Q: The target is a response regulator from Cytophagales: MASDLSKKKILLAEDDGDDRQFFVDFLGDRTDIELLPSVTTGVEVIDYLSGISWPEALPNIIILDQNMPKMNGIETLRSIKSTTWFSRMEVVIYSTYVGRELIDEGRKLGAVLVKSKPVTKEGYNEMMDEILTVCGSISVG

The starting design is a 66-residue minibinder: MRYRRFLGLSDEEAIEASKVIRRRLRRLALRPRTPENEREYEAALEAQDEVHDYLGDRELAARLRQ

Where do they meet?

A: The binder's first helix lies against the target's acidic D19, aromatic F22 and Y124, and the loop from K117 to V119, and also touches target T96. Its second helix covers the target stretch from Y97 to E101. All structures and binding outcomes here are computed predictions, not assay measurements.

Q: What does R23K do in the binder's first helix?

A: Predicted affinity stays about level. Arginine only grazes target D16, and lysine does the same, so the starting design remains the parent, the design on which the next mutation is made.

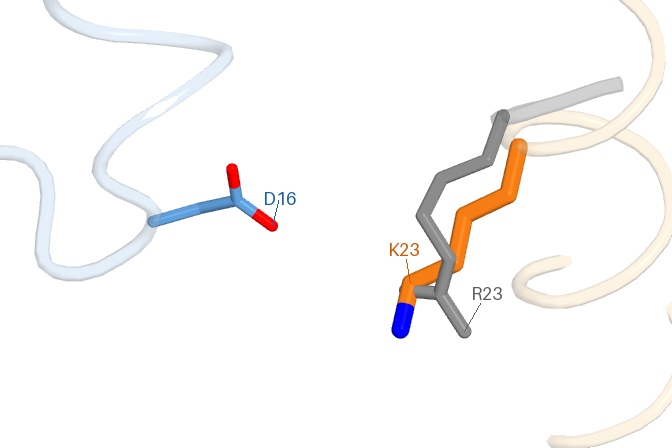
R23K beside target D16, with the old side chain gray, the new one orange and target residues blue. In every panel, a dashed line is a polar contact in that particular model; the text goes by what most predictions agree on, which may be fewer bonds.

Q: And L55F, in the second helix?

A: It is predicted to diminish binding greatly. Leucine rests against target Y97, whereas the phenylalanine design cannot be placed reliably on the target. The larger, rigid ring may not fit there. L55 stays.

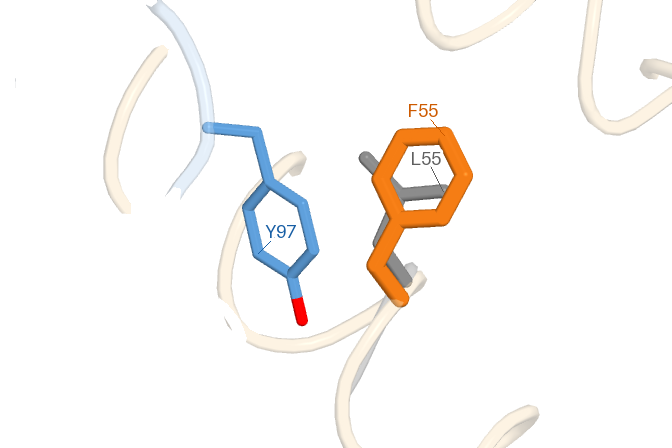
L55F near target Y97, with the variant laid onto the parent's pose.

Q: How does R26K fare in the first helix?

A: It comes out behind in the prediction. Arginine forms a salt bridge with target D19 and lies against target F22 and V119. Lysine keeps the charge but yields no dependable pose, suggesting that arginine's reach or its flat, hydrogen-bonding tip matters too.

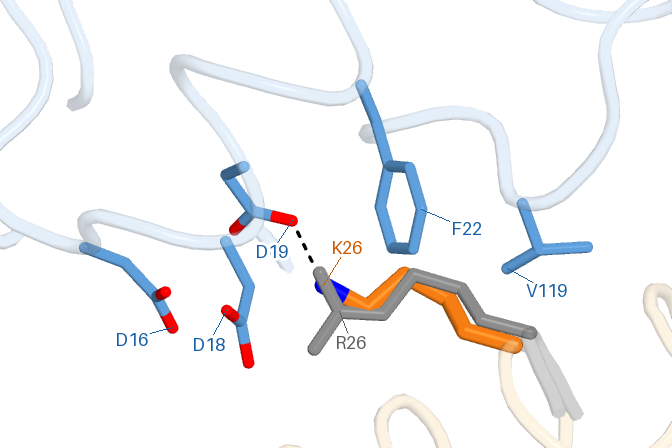
R26K with target D16, D18, D19, F22 and V119.

Q: What about R22Q, a turn earlier?

A: Predicted affinity rises, and this design becomes the parent. Arginine paired with target D19 and hydrogen-bonded to target Y124 and the P118 backbone, but sat close to the target's positive K117. Neutral glutamine instead bonds to the target's T96 backbone and touches T96 and V119. Meanwhile, binder R26 takes over the bonds to P118 and Y124 and gains contact with target F26. Both the relief of repulsion and this rearrangement plausibly help.

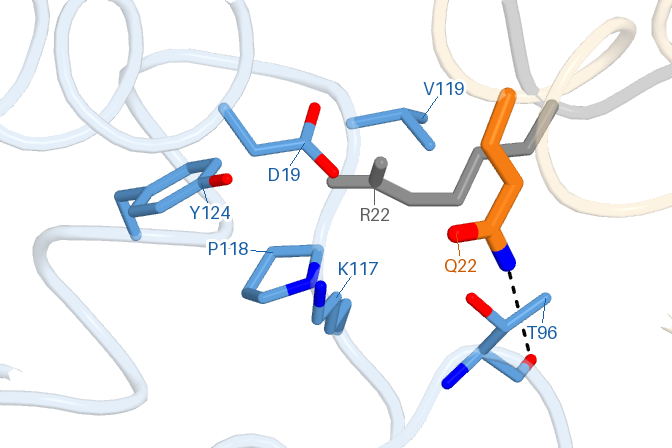
R22Q with target D19, T96, K117, P118, V119 and Y124.

Q: On that parent, what happens with H52L in the second helix?

A: Predicted affinity falls sharply. Histidine hydrogen-bonds to the target's T96 backbone and leans on Y97. Leucine still touches Y97 but cannot make the bond. The backbone bond from binder G56 to Y97 also goes, as do the contacts of binder K19 with target N67 and binder A29 with target T120. Histidine seems to help seat both helices, and it stays.

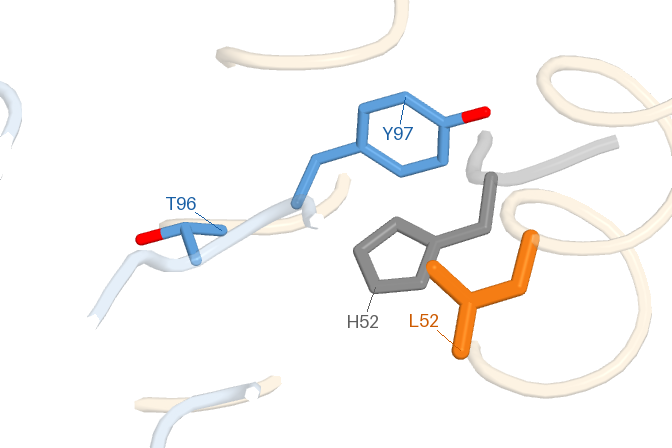
H52L beside target T96 and Y97.

Q: And R26L?

A: This design comes out behind in the prediction. Leucine has no lasting contact with the target, so arginine's salt bridge, hydrogen bonds and aromatic packing all disappear. The binder shifts, and its Q22 loses hold of target T96 and V119. A short, nonpolar side chain apparently cannot anchor the helix here.

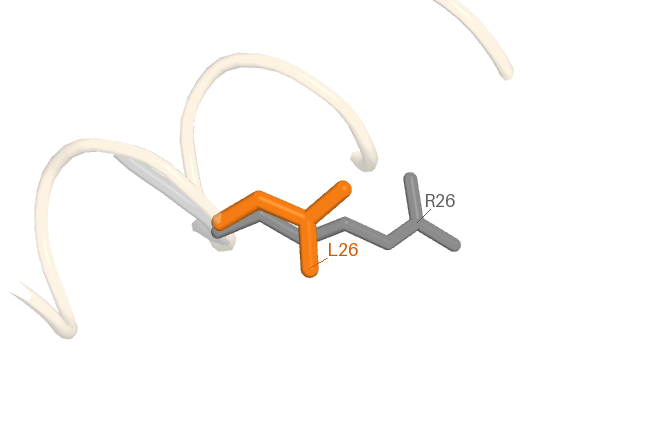
R26L, with the parent binder laid onto the new pose.

Q: What does R23K do now that the binder carries Q22?

A: Here it is predicted to boost binding, making R22Q/R23K the parent. In this background, arginine forms a salt bridge with target D16 and touches D18. Lysine bridges to both aspartates and also lies against target F22. The same mutation was neutral when this position hardly reached the target, so its value appears to depend on how the helix is seated.

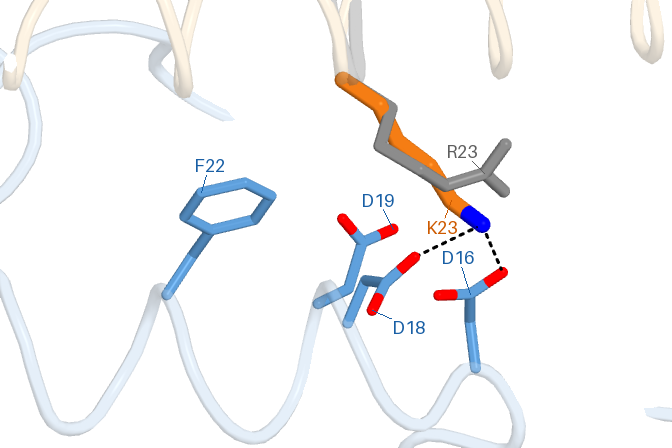
R23K with target D16, D18, D19 and F22.

Q: How does R26M compare with that parent?

A: Predicted affinity falls. Methionine nestles against target F22, V119 and Y124, but lacks arginine's salt bridge to D19 and bonds to P118 and Y124. Binder Q22 switches from the target's T96 backbone to that of K117 and P118, and binder R27 leaves target F22. Nonpolar packing alone seems a poor substitute, so R26 stays.

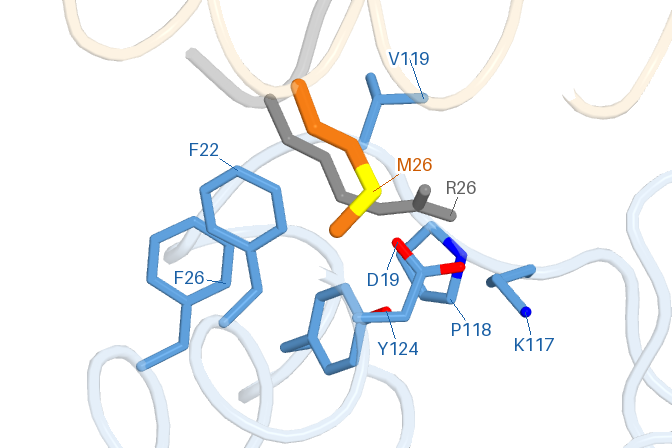
R26M with target D19, F22, F26, K117, P118, V119 and Y124.

Q: What about L30F, late in the first helix?

A: It is predicted to diminish binding. Leucine sits against target F22 and F26, while phenylalanine touches target D25 and F26 and loses F22. Trading an aromatic neighbour for an acidic one probably suits a hydrophobic side chain less well.

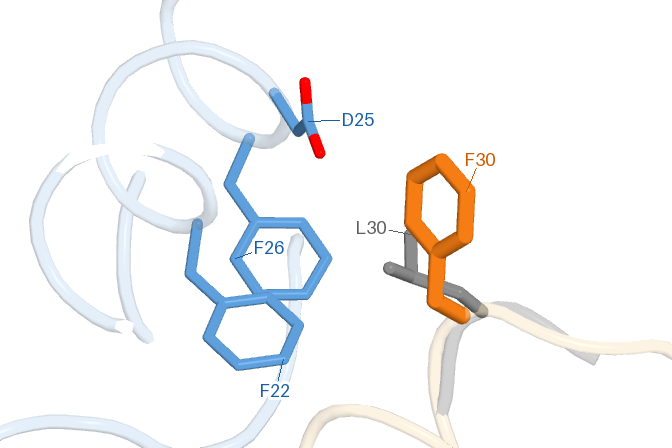
L30F beside target F22, D25 and F26.

Q: And K23I?

A: That design comes out far behind in the prediction. Isoleucine still touches target D18 and F22, but the salt bridges to D16 and D18 vanish and the binder adopts a different pose. This acidic patch appears to need a positive partner, which both lysine and arginine supply.

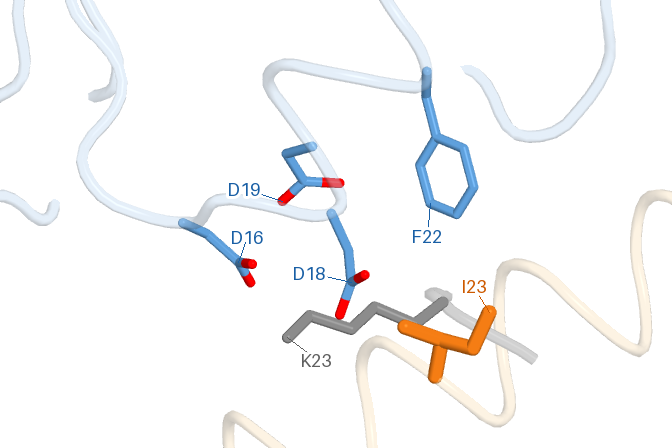
K23I with target D16, D18, D19 and F22.

Q: What does K19T do, earlier in that helix?

A: Predicted affinity falls. Lysine stretches along target N67 and T96, whereas threonine hydrogen-bonds to T96 and no longer reaches N67. The new bond apparently does not repay the loss of the longer side chain's packing.

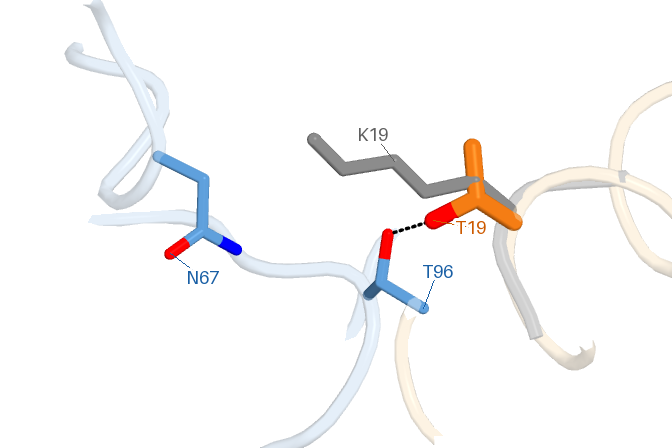
K19T beside target N67 and T96.

Q: How about R63M, near the binder's end?

A: Predicted binding is essentially unchanged, and the parent keeps R63. Arginine touches target R100, bringing like charges together, while methionine makes no stable contact. Losing the repulsion and losing the packing may cancel out.

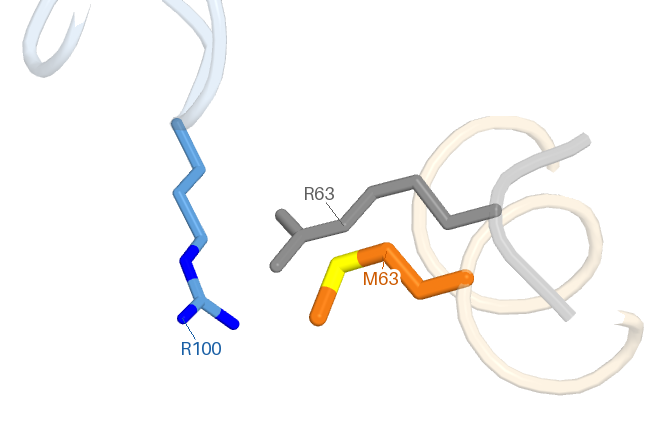
R63M beside target R100.

Q: And E59S, a turn earlier in the second helix?

A: It comes out behind in the prediction. Glutamate hydrogen-bonds to target Y97 and the backbone of R100 and E101, and rests on G99. Serine holds none of these contacts, presumably because it is too short. They seem to outweigh the cost of placing glutamate near the target's negative E101.

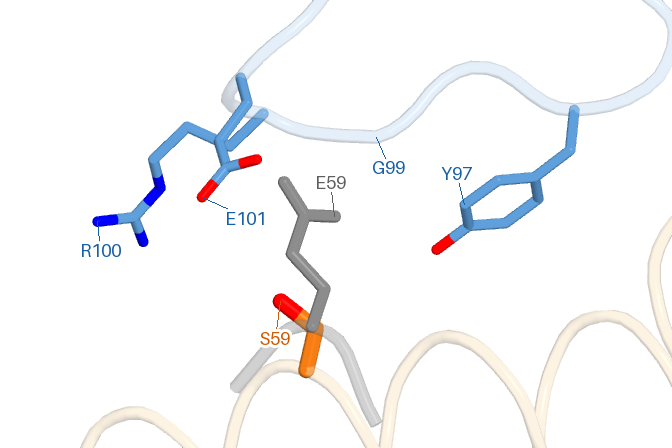
E59S with target Y97, G99, R100 and E101.

Q: What happens with Y41E, early in the second helix?

A: The prediction puts it about even with the parent, and it is not carried forward. Tyrosine only brushes target V119 and T120, and glutamate finds no lasting partner. Binder A29 moves from target T120 to target F26. There was probably little to lose by removing the tyrosine.

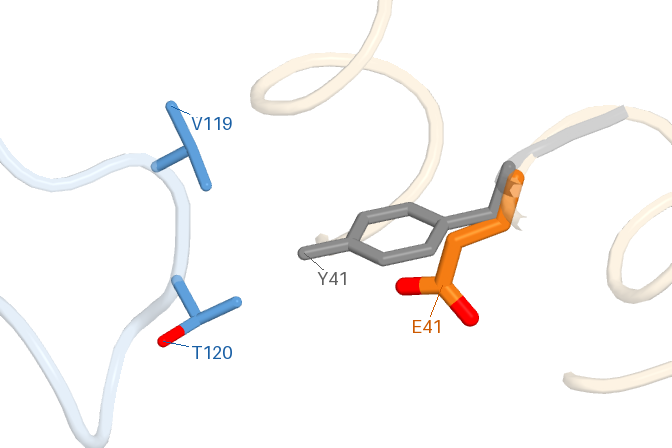
Y41E near target V119 and T120.

Q: And Y41F at the same position?

A: This design comes out ahead in the prediction, and R22Q/R23K/Y41F becomes the parent. Phenylalanine settles against target T120, which tyrosine only skimmed. Dropping the hydroxyl may let the ring sit more snugly, giving a contact that neither tyrosine nor glutamate makes well.

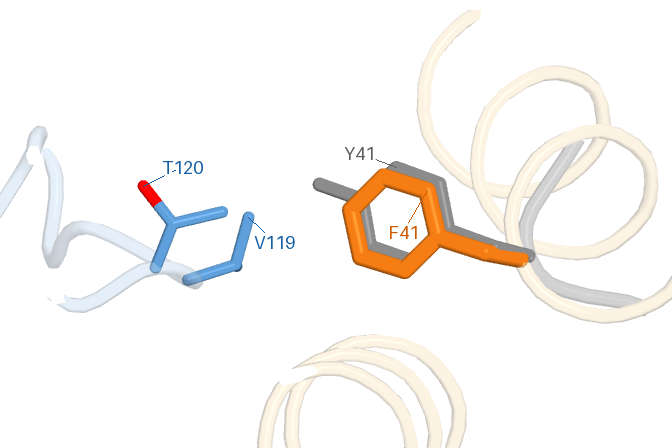
Y41F near target V119 and T120.

Q: What does R26A do to that parent?

A: Predicted affinity falls steeply. Arginine ties together target D19, F22, F26, P118, V119 and Y124. Alanine holds on to none of them, and the binder sits differently. A methyl group offers neither charge nor reach, which fits the view that R26 is an anchor.

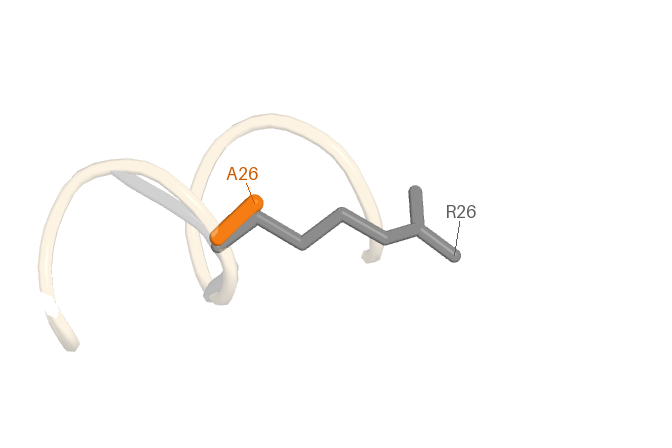
R26A, with the parent binder laid onto the new pose.

Q: How does H52L fare in this background?

A: It is again predicted to diminish binding. Leucine loses histidine's bond to the target's T96 backbone and scarcely reaches T96 or Y97. Binder G56 once more loses its backbone bond to target Y97, suggesting that histidine supports that neighbouring contact in both backgrounds.

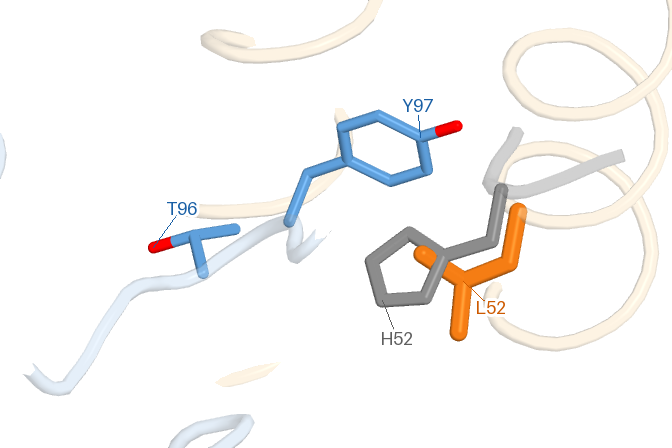
H52L beside target T96 and Y97.

Q: What about A29M, in the first helix?

A: It comes out behind in the prediction. Alanine touches target T120. Methionine keeps that contact and adds target F26, while binder R27 gains a salt bridge to target D18. These added contacts do not explain the decline.

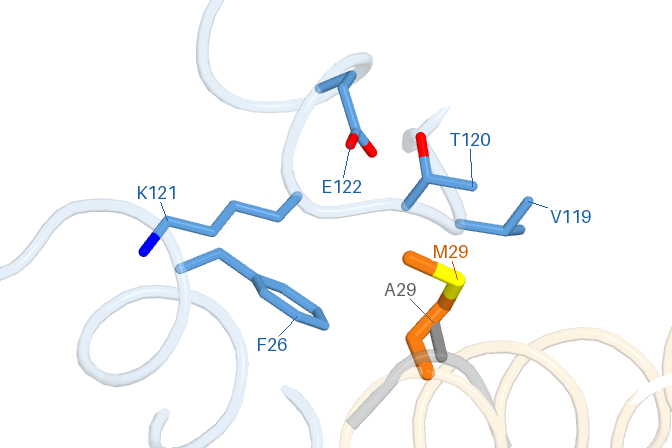
A29M with target F26, V119, T120, K121 and E122.

Q: Which design is best overall?

A: R22Q/R23K/Y41F, which comes out far ahead of the starting design in the prediction and has a confidently modelled interface. Its sequence is: MRYRRFLGLSDEEAIEASKVIQKRLRRLALRPRTPENEREFEAALEAQDEVHDYLGDRELAARLRQ

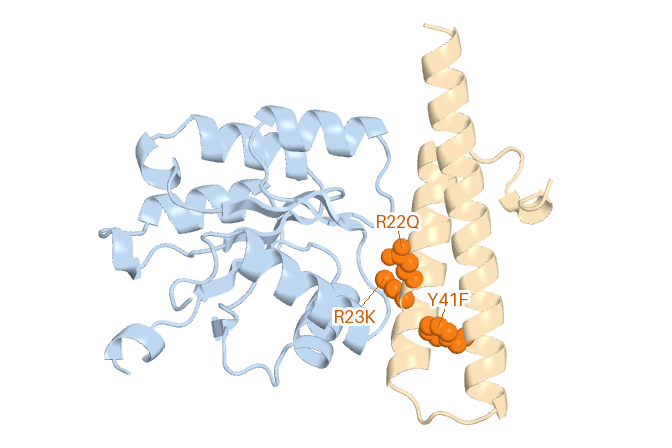
The whole final complex, with the target pale blue, the binder pale orange and side chains that differ from the start as orange spheres.

Q: So what does this target want from a binder?

A: On the binder's first helix, the predictions favor arginine at 26, where it pairs with target D19, bonds to P118 and Y124, and lies among the target's aromatic rings. Lysine, leucine, methionine and alanine all fall short. They favor neutral glutamine at binder position 22, bonded to the target's T96 backbone, and with it lysine at 23, facing target D16 and D18. Around these, they prefer the binder's long K19, small A29 and aliphatic L30.

On the second helix, they favor a close fit around target T96 and Y97, with hydrogen bonds from binder H52, E59 and the G56 backbone, and packing from L55. Phenylalanine at binder position 41 suits target T120, while position 63 tolerates either arginine or methionine.

The predictions argue against replacing the binder's polar contacts at 23, 26 or 52 with nonpolar side chains, shortening 19 or 59, or adding bulk at 29, 30 or 55, even where the larger residue appears to touch more of the target.